# An antibody Fv against putative copper-exporting P-type ATPase A

The starting design was an antibody Fv set against a small domain of putative copper-exporting P-type ATPase A. All structures and outcomes here came from modelling, and none was checked by experiment.

Target: MAEAKIKIEGMMCGHCQKSVTEAISSLKGVSGVEVNLKDKQATVTYDPKKTNTDAIKAAIVKAGYKA

Starting design: VH: QVQLQESGPGLVKPSETLSLTCTVSGGPVLVKGALWGWIRQPPGKGLEWIGSIDSLLRPDYNPSLKSRVTISVDTSKNQFSLKMNSMTAADTAVYYCARGVVLYGQEDPSEEIFAIAYWGQGTLVTVSS VL: QSALTQPPSVSGAPGQRVAISCTGSSALFDSDNYLHWYQQLPRTAPKLLIYGASNRPSGVPDRFSGSQSGTSASLVITGLQPEDEADYFCQSVDTNTGDDVFGTGTKVTVL

Backbone model:
Amino acid sequence: MAEAKIKIEGMMCGHCQKSVTEAISSLKGVSGVEVNLKDKQATVTYDPKKTNTDAIKAAIVKAGYKA
Amino acid sequence: QVQLQESGPGLVKPSETLSLTCTVSGGPVLVKGALWGWIRQPPGKGLEWIGSIDSLLRPDYNPSLKSRVTISVDTSKNQFSLKMNSMTAADTAVYYCARGVVLYGQEDPSEEIFAIAYWGQGTLVTVSS
Amino acid sequence: QSALTQPPSVSGAPGQRVAISCTGSSALFDSDNYLHWYQQLPRTAPKLLIYGASNRPSGVPDRFSGSQSGTSASLVITGLQPEDEADYFCQSVDTNTGDDVFGTGTKVTVL
């Protein structure tokens, strides 16, 4: 398992935090997601055989935020 | 100026489903960045967030209520709605619809601050036991 | 779930100063930007009174002020007037869960 910390812009509310969490959690290979509004950051635990940080960032962008 | 008005029944029987509608005037319900919410207040008590829905139609629900709540949007009527299943006496409350907006800091106008700024009048829903 | 605790009531005579505290876990006080205050006059909807801990929306008198430090926030009313008799709620977001949390509420009585 690998871990990535990804900065996220445009995340200003509880709804935002939950939307980003759902988007990342829906990716195959992700086993843990912690999204923090204080740091504007997601900490993602994932299987590098199944996904990568570029796919995680793309999911955040698809959810309407900048990563 | 955006205005919100709740409508729906004032009395619901136990175990039945509450259905409330919020009519939005002064602007479209589907606009980029809009967040629409439902909040309730039992008589004489505090405020409880129920859930919200964004311009991409993604809902977000209070975890304690999530299994019984659905929030949806009807763009043709410029409305958003709350359905809550399995009502009990504990669900007796005034129900508010609301809109969250981005506001700006007074000392630093580049600072973006999200807050619930527009509220409907509220509608009392009584669940008879 | 996270909670924001406020005194149940405070009182003061016209012209006096009252302060309302709002306290809770550190995740509710990670940033000024998430802490807001609402005024609820009798039998009316809440109204946004202070946003981002200390900013006043247009139309809110300057006798209302807010601040945040540590795991506490404060709403101060100076020059208390009879129309300030209302319930006051703080509100924040738990930065770990994204859950919106309202305070327990404070009734301000003008003597």

Numbering is sequential along each chain. H: and L: mark the antibody's heavy and light chains, and unprefixed residues are the target's.

CDR-H1 and CDR-H2 surrounded the helical His15, while CDR-H3 lay against Met12 and Cys13 in the preceding loop. The light chain covered the Leu37–Lys38 loop and reached Gln17. H:Asp60 and L:Asp99 formed salt bridges with Lys18. Each mutant was made from, and compared with, the best design so far, called the parent.

## Around His15 and Leu37

The first mutant combined H:Pro59Ala and L:Tyr34Phe. The proline grazed His15, and the tyrosine rested on Leu37 and hydrogen-bonded to its backbone. Predicted affinity rose, and this became the parent. The alanine remained peripheral, while the phenylalanine kept the packing, suggesting that the hydroxyl was dispensable.

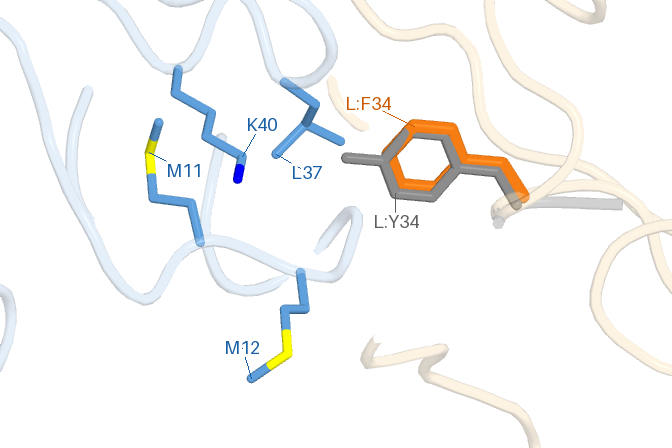
L:Tyr34Phe near Met12 and Leu37, with the old side chain gray, the new one orange and target residues blue. The close-ups each come from a single predicted structure, whose polar contacts are dashed; the text follows the consensus of the predictions, so the two can differ.

H:Asp60Gly and L:Gly98Asn altered the aspartate lying against His15 and Lys18 and a glycine whose backbone bonded to Gln17. Computed binding went down sharply, with no reliable pose. Losing the salt bridge or crowding the glycine's position could have been responsible.

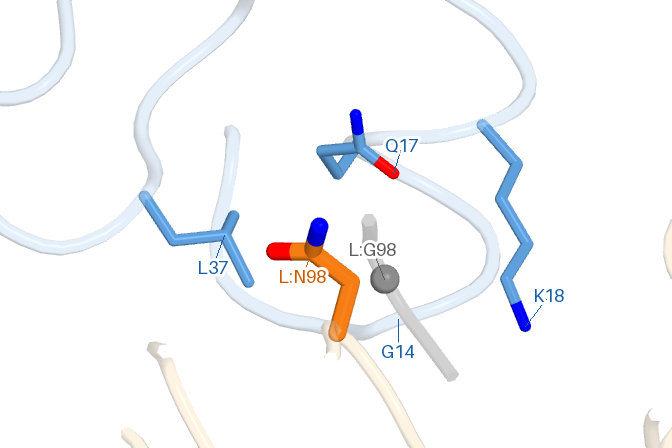
L:Gly98Asn near Gln17 and Lys18.

Next came H:Leu35Gln, H:Asp60Gln, H:Phe114Met and L:Thr97Tyr. The leucine touched His15, the aspartate His15 and Lys18, and the phenylalanine Met12 and Cys13; the threonine brushed Gln17 and Lys18. Predicted affinity was lower. Both glutamines hydrogen-bonded to His15, but H:Ser52 and H:Arg58 stopped doing so. The methionine reached only Met12, and the tyrosine found no lasting contact. Gains elsewhere apparently did not offset the lost salt bridge and packing.

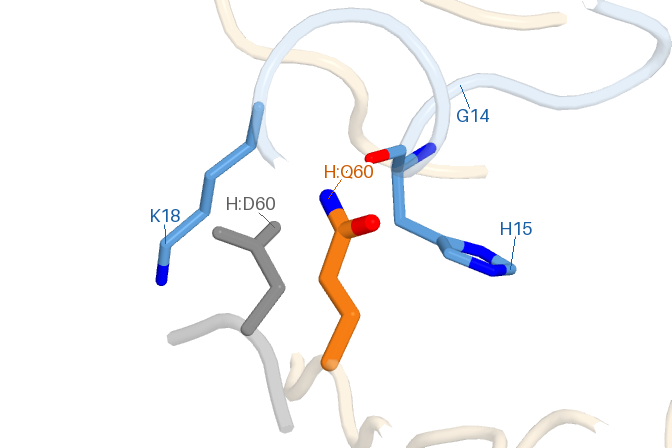
H:Asp60Gln near His15 and Lys18.

H:Leu35Phe and H:Ile53Trp enlarged the CDR-H1 leucine resting on His15 and a CDR-H2 isoleucine that scarcely reached it. The mutant ranked far lower and could not be placed confidently. The aromatic rings may have overfilled the space around the histidine.

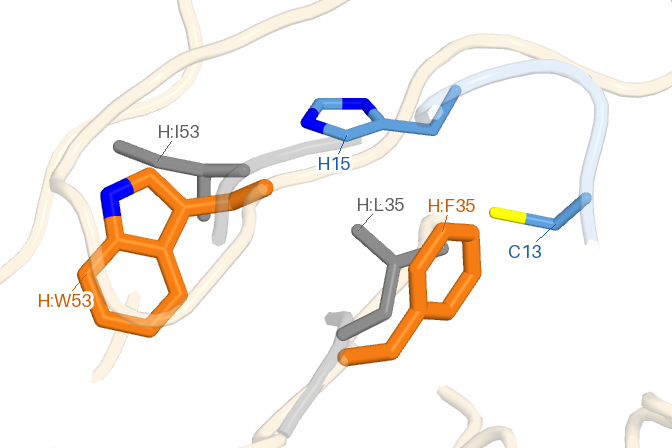
H:Leu35Phe and H:Ile53Trp near Cys13 and His15.

H:Leu35Asn and H:Phe114Ile replaced the same leucine and the ring covering Met12 and Cys13. Predicted binding was greatly reduced, again without a dependable pose. Either change could have weakened the nonpolar packing on these neighboring target residues.

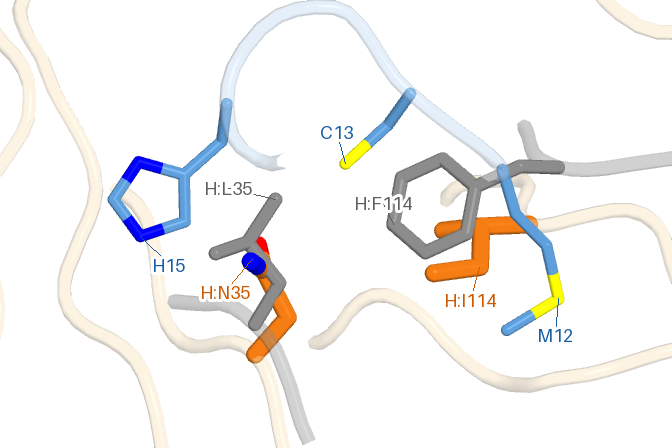
H:Phe114Ile and H:Leu35Asn near Met12, Cys13 and His15.

## The light-chain loops

L:Asn33Asp changed a residue with no steady target contact, and L:Asp100Glu one that just reached Gly14. Computed binding went up, and both were carried forward. L:Asp33 made no stable contact, but the glutamate hydrogen-bonded to the Gly14 backbone. Its extra methylene plausibly brought the carboxylate to the start of the helix, where exposed amides favor negative charge.

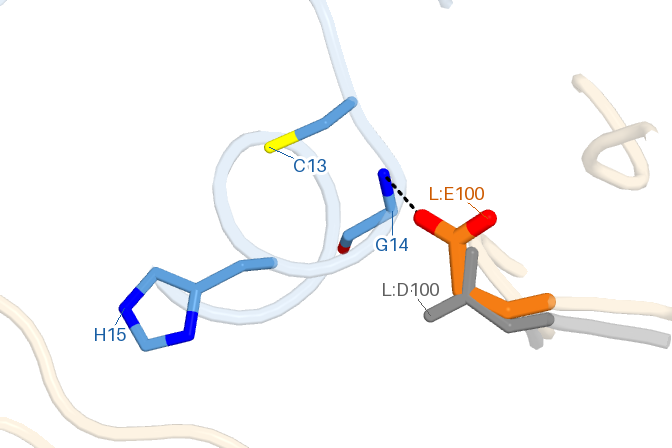
L:Asp100Glu near Cys13, Gly14 and His15.

L:Phe34Tyr restored the hydroxyl to a ring now lying on Met12 and Leu37. Predicted binding was essentially unchanged, and the parent stayed. Tyrosine made the same contacts, so the ring seemed to be what mattered.

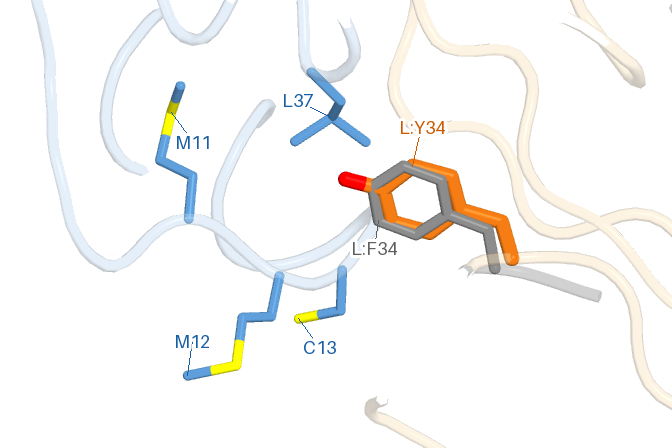
L:Phe34Tyr near Met12 and Leu37.

L:Glu100His replaced the carboxylate bonded to Gly14. Predicted affinity fell. Histidine leaned on Gly14 without the hydrogen bond, and L:Val93 lost contact with Leu37. This single change supported a role for the acid's backbone bond.

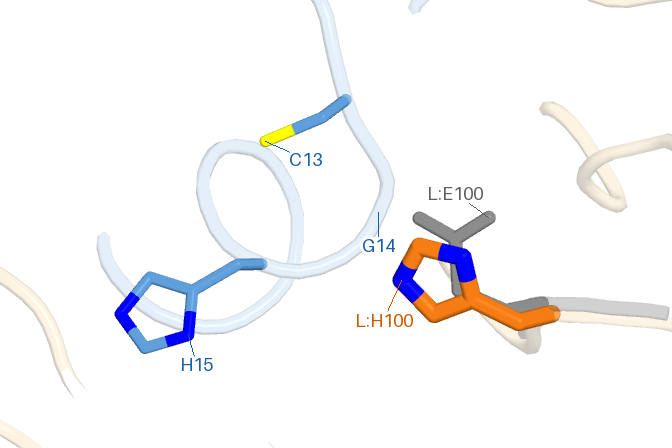
L:Glu100His near Gly14 and His15.

## CDR-H2 and the helical face

H:Leu56Arg changed a residue at the fringe of Ala63. The mutant ranked higher and became the parent. The arginine lay across Ala63 and Gly64, although H:Arg58 lost its hold on Ala63. With no salt bridge evident, the longer reach was the likelier benefit.

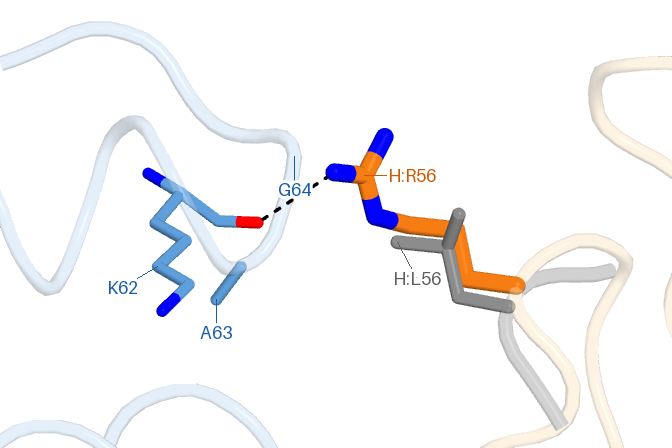
H:Leu56Arg near Lys62, Ala63 and Gly64.

H:Ala59Pro and L:Glu100Asp reverted the alanine skimming His15 and the glutamate bonded to Gly14. Computed binding went down. Proline was just as peripheral, whereas aspartate lost steady contact, consistent with its being too short, though the proline may also have contributed.

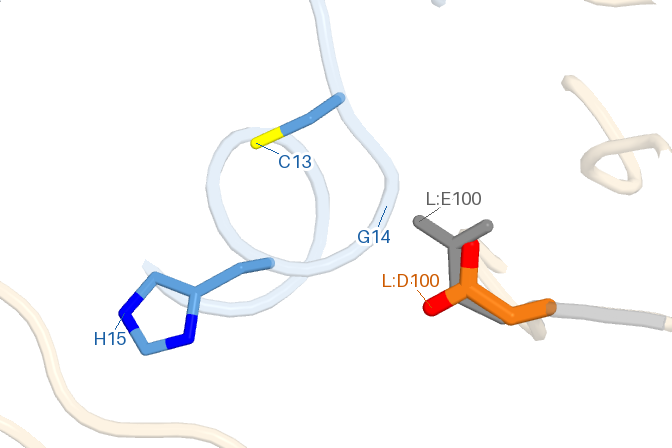
L:Glu100Asp near Gly14 and His15.

H:Gly33Lys, H:Ser52Gly, H:Tyr104Arg and H:Ile116Leu were made together. Only the serine had a steady target contact, a hydrogen bond to His15. Predicted affinity was higher, and all four were kept. The glycine gave up that bond and the others stayed off the target, while the H:Tyr61 backbone gained a bond to Lys18. These contacts did not clearly explain the gain.

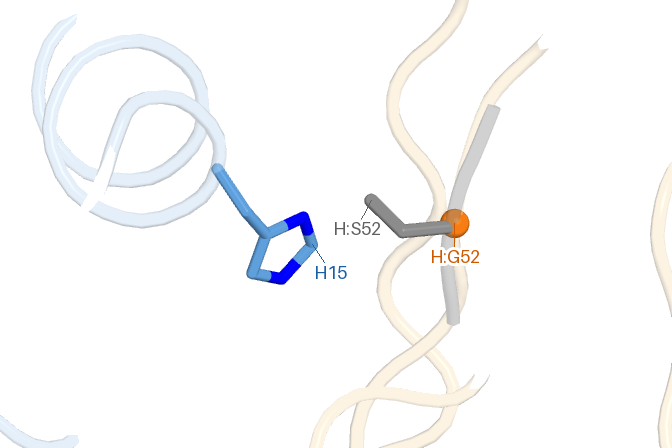
H:Ser52Gly beside His15.

H:Asp60Ser came with H:Val101Thr. The aspartate now hydrogen-bonded to His15 and touched both it and Lys18, without a salt bridge; the valine had no regular contact. Predicted binding was improved, giving a new parent. Serine preserved the aspartate's contacts, and the threonine stayed clear. The backbone bond to Lys18 passed from H:Tyr61 to L:Thr97. A small polar group evidently sufficed at H:60, though neither change could be credited alone.

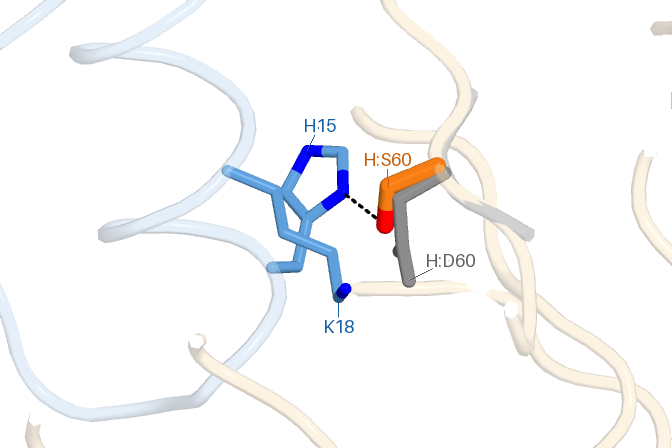
H:Asp60Ser near His15 and Lys18.

H:Asp54His replaced an acid that pressed against His15 and hydrogen-bonded to it. Predicted affinity fell steeply. The new ring touched His15 without bonding, and contacts with Gly64, Ala63 and Lys38 were lost elsewhere. A compact carboxylate probably both accepted the bond and helped position the loop.

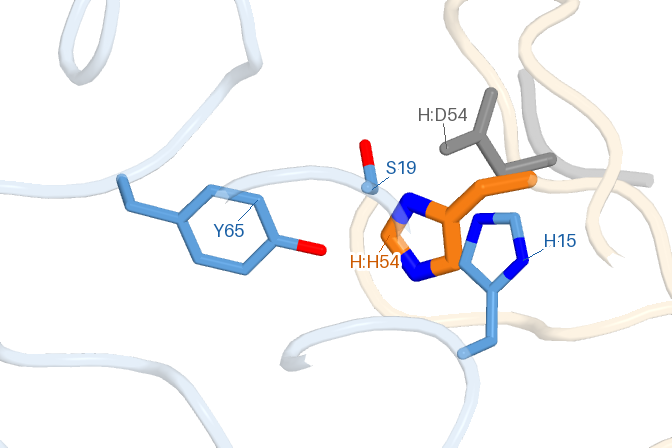
H:Asp54His near His15, Ser19 and Tyr65.

## Across the Met12 loop and Lys18

L:Phe34Gly, L:Thr97Lys, L:Asp99Asn and L:Glu100Gln altered, respectively, the ring on Met12 and Leu37, a residue backbone-bonded to Lys18, the Lys18 salt bridge and the Gly14 bond. The mutant ranked much lower and had no trustworthy pose. Removing the ring and both acids while adding positive charge near Lys18 offered several possible causes.

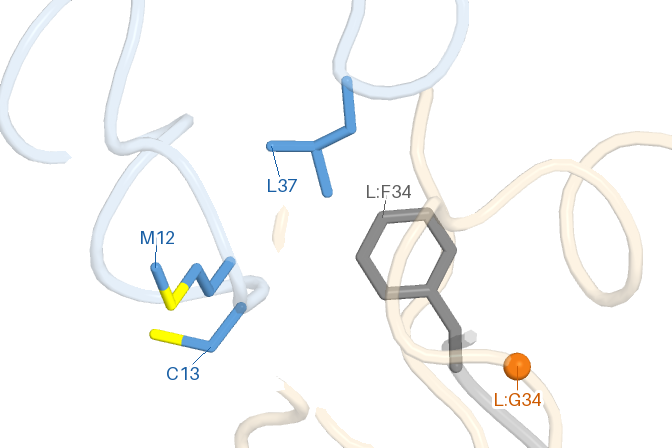
L:Phe34Gly near Met12, Cys13 and Leu37, with the mutant laid onto the parent's pose.

H:Ser60Trp enlarged the serine that bonded to His15 and touched Lys18. Computed binding dropped heavily. Tryptophan spread over His15, Lys18, Ser19 and Glu22 and bonded to Ser19, but the His15 bond disappeared, as did packing by H:Arg56 on Gly64 and H:Arg58 on Ala63. Its bulk probably displaced CDR-H2.

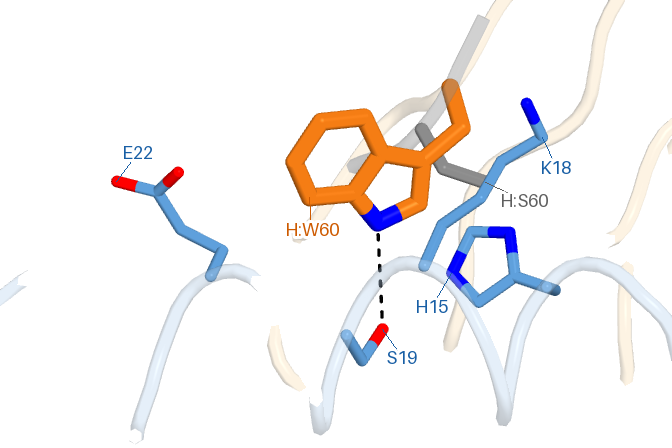
H:Ser60Trp near His15, Lys18, Ser19 and Glu22.

H:Phe114Tyr and L:Ser31Tyr changed the ring on Met12 and Cys13 and a serine at the edge of Lys38. Predicted affinity was far lower. H:Tyr114 kept its packing, L:Tyr31 lay on Lys38 and bonded to its backbone, and L:Asp30 gained a salt bridge there. The contacts did not account for the loss; burying the H:Tyr114 hydroxyl was one possible cost.

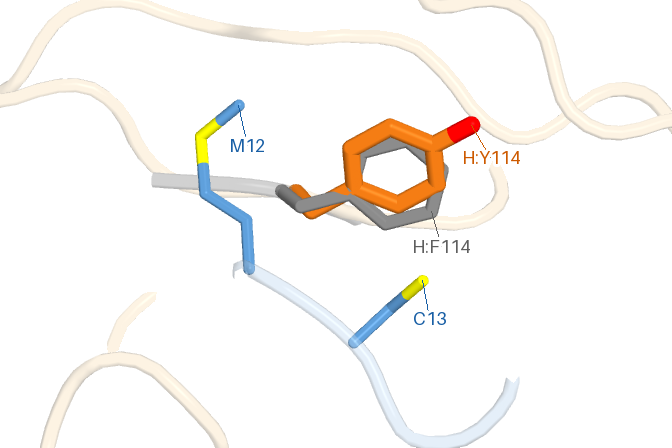
H:Phe114Tyr near Met12 and Cys13.

## What the target wants

The best design was the parent established by H:Asp60Ser and H:Val101Thr. It also carried H:Gly33Lys, H:Ser52Gly, H:Leu56Arg, H:Pro59Ala, H:Tyr104Arg, H:Ile116Leu, L:Asn33Asp, L:Tyr34Phe and L:Asp100Glu. It ranked far higher than the start, with a confidently modelled interface.

Final design: VH: QVQLQESGPGLVKPSETLSLTCTVSGGPVLVKKALWGWIRQPPGKGLEWIGGIDSRLRASYNPSLKSRVTISVDTSKNQFSLKMNSMTAADTAVYYCARGTVLRGQEDPSEEIFALAYWGQGTLVTVSS VL: QSALTQPPSVSGAPGQRVAISCTGSSALFDSDDFLHWYQQLPRTAPKLLIYGASNRPSGVPDRFSGSQSGTSASLVITGLQPEDEADYFCQSVDTNTGDEVFGTGTKVTVL

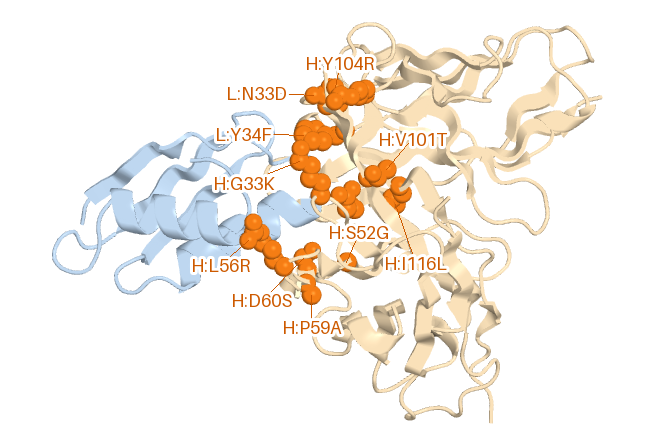
The final complex, with the target pale blue, the binder pale orange and side chains that differ from the start as orange spheres.

Around His15, the predictions favored an acid at H:54, a small polar residue at H:60 and leucine at H:35, although that leucine was never changed alone. Met12, Cys13 and Leu37 suited aromatic cover: phenylalanine at H:114, likewise never varied alone, and phenylalanine or tyrosine at L:34. Glutamate at L:100 reached the Gly14 backbone, and arginine at H:56 extended the interface over Ala63 and Gly64. The best design also retained the L:Asp99 salt bridge to Lys18 and CDR-L3 backbone bonds to Gln17, Lys18 and Leu37.

The predictions argued against bulky rings beside His15 and against changes that gave up the hydrogen bonds at H:54 or L:100. Extra contacts alone were a poor guide, since mutants that added them around Ser19 or Lys38 still ranked far lower.